Student: The target is ClpS, the ATP-dependent Clp protease adapter protein from Moraxellaceae: MTNTKMHFLPTFKILPMLPCCHLDNDNEQDTDLLLAPELKTEEPQYFAVVLYNDDYTPMGFVVEVLMDCFQMPMVKALEVMLAVHREGRGVAGVYSRDIAETKSWAVNTAARKAGYPLLALVEPC

The starting design is a 114-residue nanobody: QVQLVESGGGLVQAGGSLRLSCAASGSIFSVLDMGWYRQAPGKQRELVAAITYEGKTNYADSVKGRFTLSRDNAKNTVYLQMNSLKPEDTAVYYCNVEGFGRYWGQGTQVTVSS

Co-folded model of the target and the binder:
Amino acid sequence: MTNTKMHFLPTFKILPMLPCCHLDNDNEQDTDLLLAPELKTEEPQYFAVVLYNDDYTPMGFVVEVLMDCFQMPMVKALEVMLAVHREGRGVAGVYSRDIAETKSWAVNTAARKAGYPLLALVEPC
Amino acid sequence: QVQLVESGGGLVQAGGSLRLSCAASGSIFSVLDMGWYRQAPGKQRELVAAITYEGKTNYADSVKGRFTLSRDNAKNTVYLQMNSLKPEDTAVYYCNVEGFGRYWGQGTQVTVSS
Repeated sequence: MTNTKMHFLPTFKILPMLPCCHLDNDNEQDTDLLLAPELKTEEPQYFAVVLYNDDYTPMGFVVEVLMDCFQMPMVKALEVMLAVHREGRGVAGVYSRDIAETKSWAVNTAARKAGYPLLALVEPC
Repeated sequence: QVQLVESGGGLVQAGGSLRLSCAASGSIFSVLDMGWYRQAPGKQRELVAAITYEGKTNYADSVKGRFTLSRDNAKNTVYLQMNSLKPEDTAVYYCNVEGFGRYWGQGTQVTVSS
């Protein structure tokens, strides 16, 4: 039993705050067809990798995974970690789907190997 | 930009006391959970005490009741008061953000003679 932990419950939110999460008409040659849904763009979506606060993952572990998995400088990793701590969640980066899933997997795998419940999710922008 | 400097180590006889200091640079010290670690020759570095940014403490069983960790956010410093020292407490002592595994300082040597 430990006495030293973050005291925030995980909060699930879908809040991609970047304008890039809205795909405009990306030069789709759309016509006024009733089948317009089949004419939707195949343009790749962008995805946020979002870390969620918990009461058990040490602050330093979060900083370390941000540096390792997202190649963040230490100062930026500290800022993202503090956002996770204070806001319940923090965006580690925005990527194509495959890259975001790979990075989310890397964070979650490192956390479980270390015995921590830290959660990284991939959320549409 | 965050630097941590350990000090206060030395040679002391068994049963003696030492007070270690960890001075931090940077304004974010008051929001960080901090830990003291030690590494004896040939052993892995181990956490001996941790203090949350609110001031709650936790200790390894091997030091509980003998070591007291405190913090002074106005001075950006954590202190480890080590009482009733034993030869097995001999190690290099390091401070860091709790759970962070890189950018260790030089540490401060504590040697407890019998």

How does it sit on the target?

Tutor: All the structures and binding changes here are computational predictions, not observations. Numbering is sequential along each chain, with no antibody scheme.

The nanobody covers a mostly helical surface. In its CDR1 loop, I28, V31 and D33 rest against target L78, L82 and M59, respectively. In CDR2, Y53 meets target M59 and H85. In CDR3, the backbones of E98, G99 and G101 hydrogen-bond to target G60, F61 and E64, while F100 lies across target G60, V63, E64, M67 and M74. Binder R102 forms salt bridges with target E64 and D68, and binder Y103 touches target M67 and M74.

Student: Can I order a candidate with L32Q in CDR1 without worrying about losing binding?

Tutor: No, binding is predicted to drop sharply. The leucine only grazes target M59, L78 and M81, yet with glutamine no reliable pose emerges. A polar amide probably suits these hydrophobic neighbours poorly. The starting sequence remains the working design.

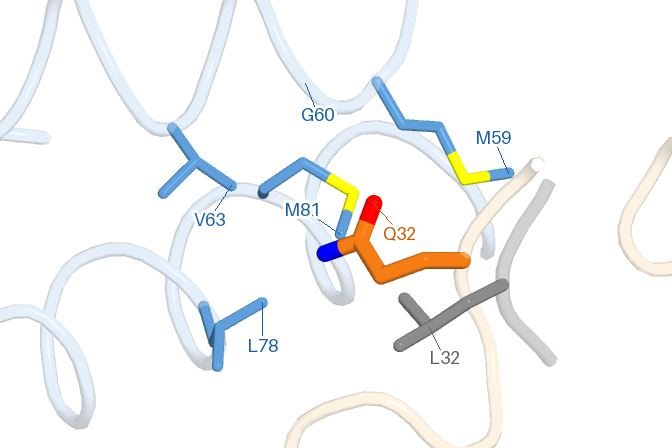
L32Q near target M59, L78 and M81, with the old side chain gray, the new one orange and target residues blue. In every panel, a dashed line is a polar contact in that particular model; a bond that most other predictions lack is treated as absent in the text.

Student: Does the R102D substitution in CDR3 tend to improve or spoil binding?

Tutor: It is predicted to spoil it badly. Arginine pairs with target E64 and D68 and leans on M67, whereas the aspartate candidate cannot be placed with confidence. A negative charge facing those acids would likely be repelled, so arginine stays.

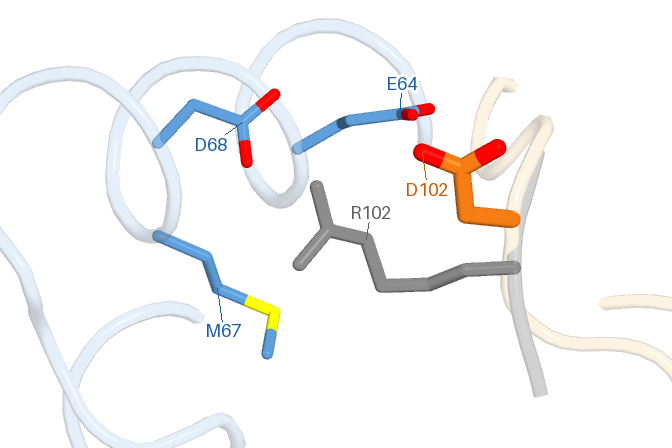
R102D laid onto the earlier pose, beside target E64, M67 and D68.

Student: Predict the effect of G101S, in CDR3, on complex formation.

Tutor: Complex formation is predicted to be favoured. Serine keeps glycine's backbone hydrogen bond to target E64 and adds another through its hydroxyl, which plausibly explains the gain. The pose also shifts: binder V2 reaches target M74, while binder G99 loses its bond to target F61 and binder F100 leaves target M67. G101S enters the working design.

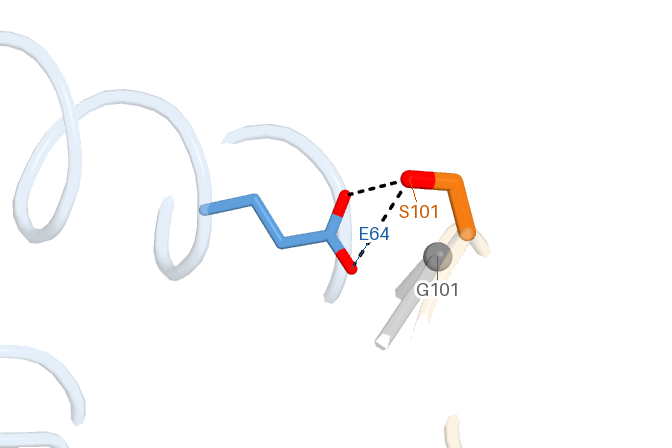
G101S beside target E64.

Student: Characterise the binding outcome of E98I, in the same loop.

Tutor: Improved binding is predicted. Glutamate's backbone bond to target G60 gives way to light isoleucine contact with target P58, G60 and F61, and binder Y103 gains a hydrogen bond to target D68. Removing a negative charge near this uncharged patch may help, though such faint contacts do not settle the reason. E98I is carried forward.

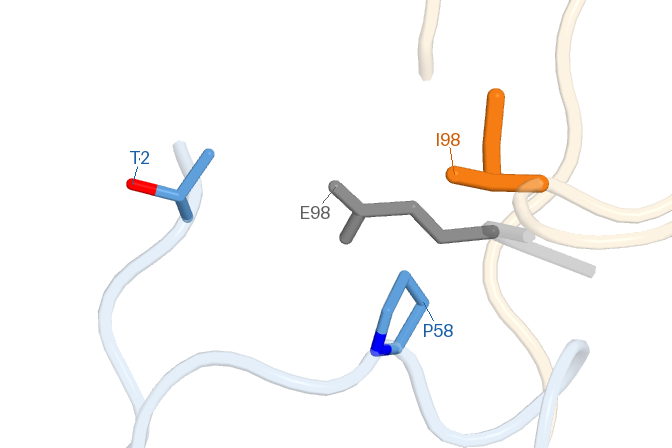
E98I with target T2 and P58.

Student: Tighter or looser binding after L32E in CDR1?

Tutor: Much looser, by prediction. In the working design, leucine now nestles against target M59 and L78, and glutamate retains only L78. Burying a charge among hydrophobic side chains is probably costly, so leucine stays.

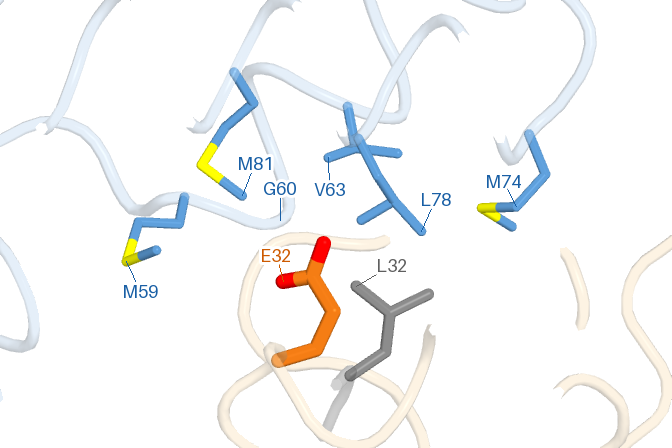
L32E among target M59, V63, L78 and M81.

Student: Is the CDR1 candidate F29L a stronger binder than the working design, or a weaker one?

Tutor: Neither; it is expected to bind about equally. Neither phenylalanine nor leucine makes lasting contact with the target here, which fits the outcome. The working design keeps F29.

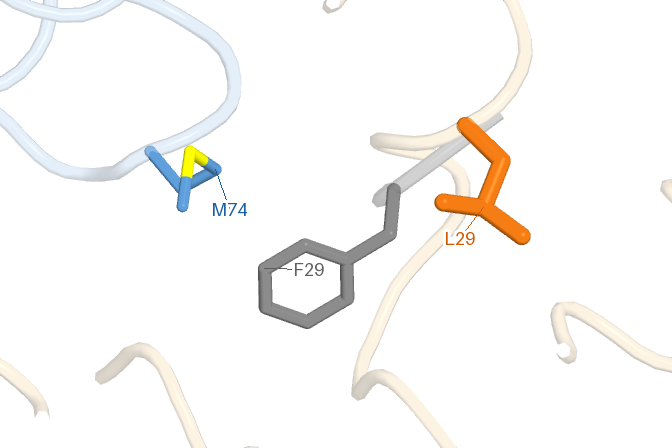
F29L with target M74.

Student: Can I order I51V, in CDR2, without losing binding?

Tutor: Yes, predicted binding holds steady. Neither side chain engages the target consistently. Binder Y103 loses its hydrogen bond to target D68, suggesting that this bond contributes little. With no clear gain, the substitution is not adopted.

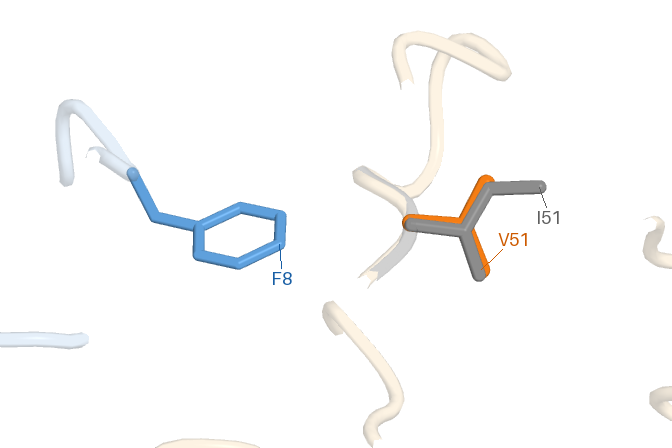
I51V with target F8, the old binder laid onto the new pose.

Student: Does L32Q improve or spoil binding when made in the current working design?

Tutor: It is predicted to spoil it severely here too. Glutamine hydrogen-bonds to the backbone of target G60, but leucine's packing against target M59 and L78 disappears, and binder Y53 also loses hold of M59. The new bond apparently cannot repay the lost hydrophobic contact, so leucine remains.

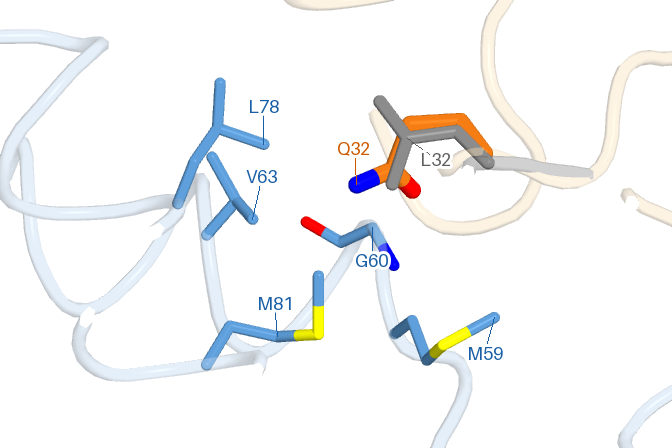
L32Q near target M59, G60 and L78, the old binder laid onto the new pose.

Student: What does I28L, in CDR1, do to complex formation?

Tutor: It is predicted to leave it essentially unaffected. Isoleucine brushes target M74 and L78, and leucine settles more fully against both. That closer contact brings no evident benefit, so I28 stays.

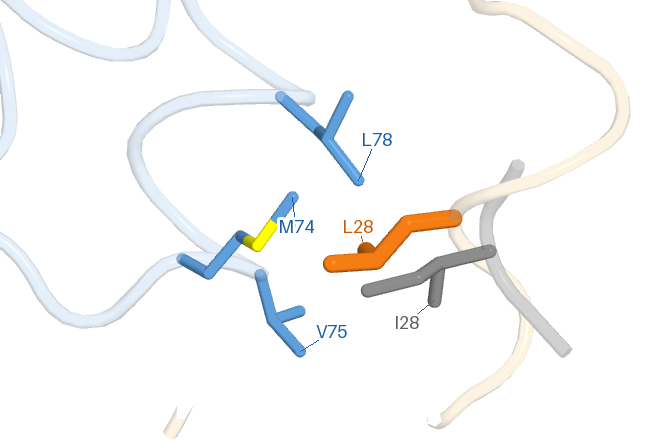
I28L near target M74, V75 and L78, the old binder laid onto the new pose.

Student: How would you characterise binding with L32W?

Tutor: Impaired, according to the prediction. Tryptophan keeps target L78 but trades M59 for V63, and the pose moves. Binder I98, F100 and R102 gain interactions with target P58, M74 and E64, respectively, while binder Y103 loses target E64, M67 and D68. The large ring seems to disturb the fit despite being hydrophobic, and the candidate is set aside.

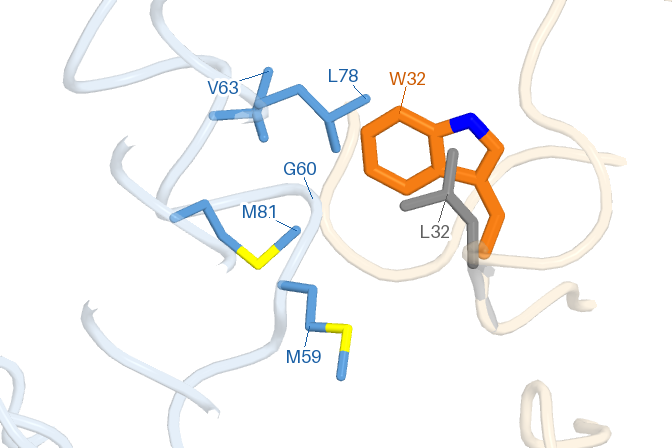
L32W near target M59, V63 and L78, the old binder laid onto the new pose.

Student: Tighter or looser after S101G, which restores the CDR3 glycine?

Tutor: Looser binding is expected. The backbone bond to target E64 survives, but the hydroxyl's bond goes. In the shifted pose, binder F100 gains contact with target M74 and binder R102 with target D68, apparently without compensating. This reversal supports a role for the hydroxyl, and serine stays.

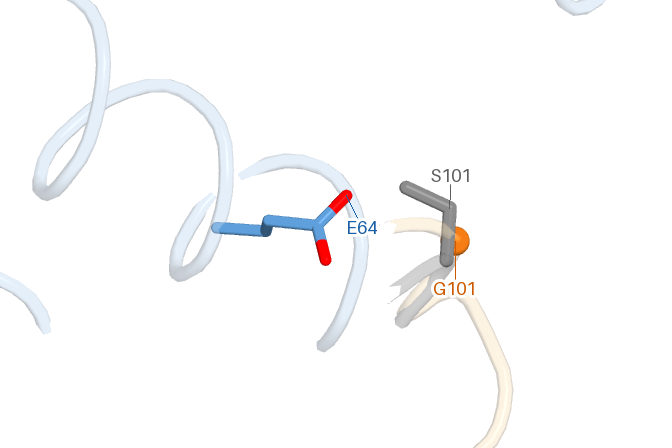
S101G beside target E64.

Student: Which better describes the CDR3 candidate Y103R: stronger than the working design, or weaker?

Tutor: A stronger binder, as modelled. Tyrosine lies against target E64 and M67 and hydrogen-bonds to D68. With a shift in pose, arginine forms salt bridges to both acids and still touches M67. Its charged tip and long hydrocarbon stem probably suit this mixed surface. Y103R joins the working design.

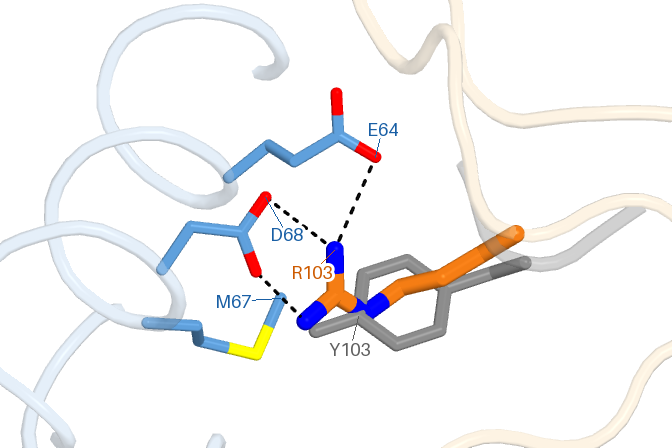
Y103R near target E64, M67 and D68, the old binder laid onto the new pose.

Student: Can I order N58T, in CDR2, without sacrificing binding?

Tutor: Yes, binding is expected to stay about level. The pose moves, but neither asparagine nor threonine holds a stable contact with the target. The working design keeps N58.

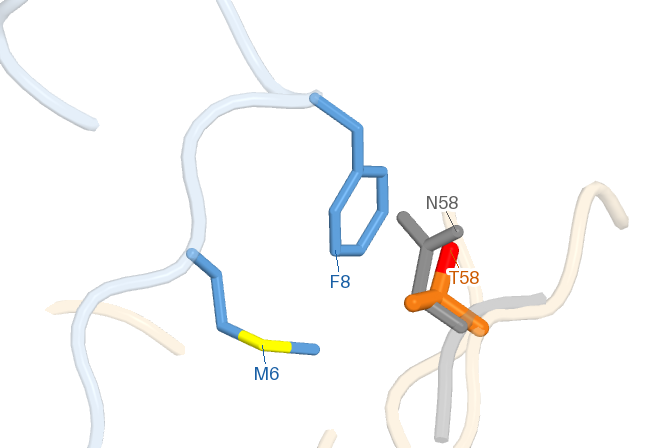
N58T with target M6 and F8.

Student: Does L32I tend to help or harm binding?

Tutor: It is predicted to harm it. Where leucine sits against target M59 and L78, isoleucine only skims G60, V63 and L78. The pose shifts, bringing binder I28 against target V75 and giving binder I98 a backbone bond to target G60. Since the two side chains are isomers, shape seems to matter alongside hydrophobicity. Leucine is retained.

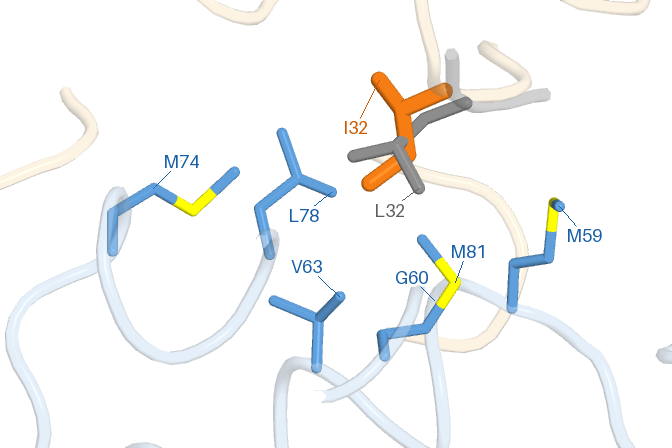
L32I among target M59, G60, V63 and L78.

Student: Predict how D33Y, in CDR1, affects complex formation.

Tutor: It is predicted to be strongly disfavoured. Aspartate has no persistent target contact in the working design, yet the tyrosine candidate finds no convincing pose. The contacts do not explain this loss. D33 stays.

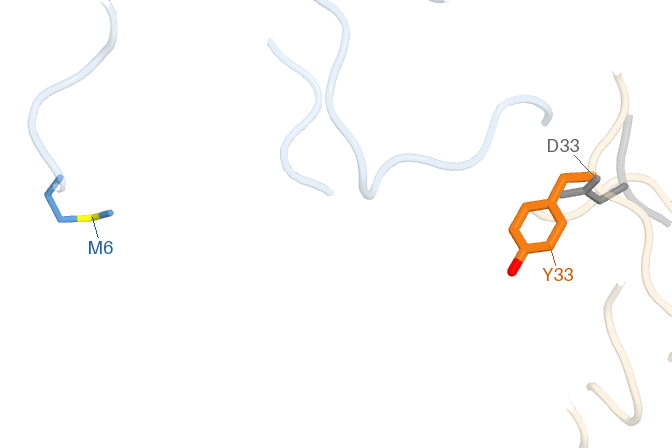
D33Y with target M6.

Student: Characterise the outcome of I51V now that the binder carries R103.

Tutor: Essentially unchanged binding is predicted. The pose shifts, but as before, neither isoleucine nor valine maintains contact with the target. The working design keeps I51.

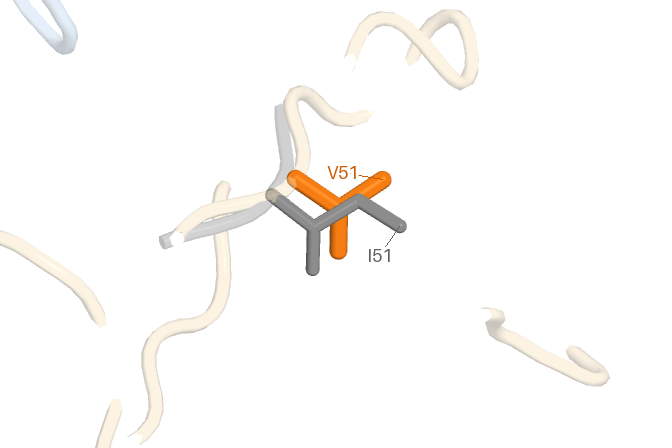
I51V, with no target residue close enough to be drawn.

Student: Tighter or looser with F100Q in CDR3?

Tutor: Far looser, in the prediction. Phenylalanine spreads over target G60, V63, E64 and M67, while glutamine yields no trustworthy pose. Glycine leaves room on a helix for a flat ring, and a flexible polar side chain probably cannot cover that patch as well. F100 stays.

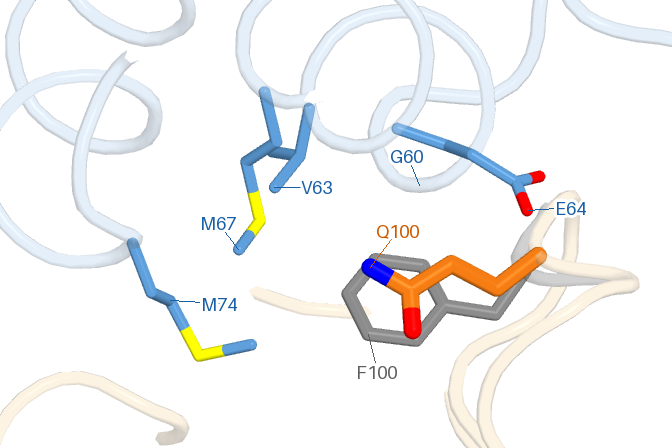
F100Q near target G60, V63, E64, M67 and M74.

Student: Is the CDR2 candidate Y53N a stronger or a weaker binder?

Tutor: Neither; its computed binding is about the same. Tyrosine's contact with target M59 is lost, and asparagine forms no lasting replacement. As the pose shifts, binder V31 meets target L78, which may compensate. The substitution is not kept.

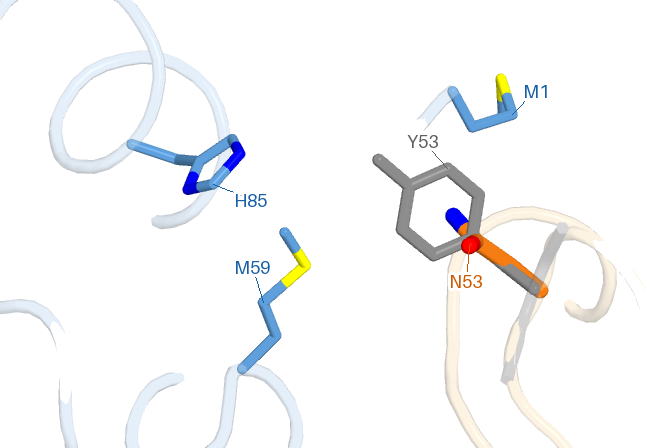
Y53N with target M1, M59 and H85.

Student: Which design comes out best overall?

Tutor: The one carrying E98I, G101S and Y103R, with a confidently modelled interface and far better predicted binding than the start: QVQLVESGGGLVQAGGSLRLSCAASGSIFSVLDMGWYRQAPGKQRELVAAITYEGKTNYADSVKGRFTLSRDNAKNTVYLQMNSLKPEDTAVYYCNVIGFSRRWGQGTQVTVSS

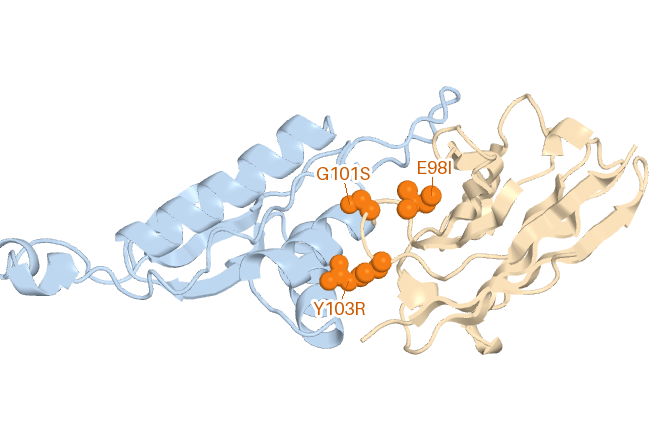
The final complex, with the target pale blue, the binder pale orange and the side chains from E98I, G101S and Y103R as orange spheres.

Student: What does this target want from a binder?

Tutor: The predictions favour well-fitted hydrophobic packing beside polar partners for its acids. Binder L32 covers target M59 and L78, and the ring of binder F100 covers target G60, V63, E64 and M67. Binder S101 offers a hydroxyl to target E64, while binder R102 and R103 bring positive charge to target E64 and D68. Isoleucine is preferred over glutamate at binder position 98.

The substitutions tried at binder positions 28, 29, 51, 53 and 58 make little difference. The predictions argue against polar, charged, bulkier or differently branched replacements for binder L32, and against glutamine at 100, glycine at 101, aspartate at 102 and tyrosine at 33.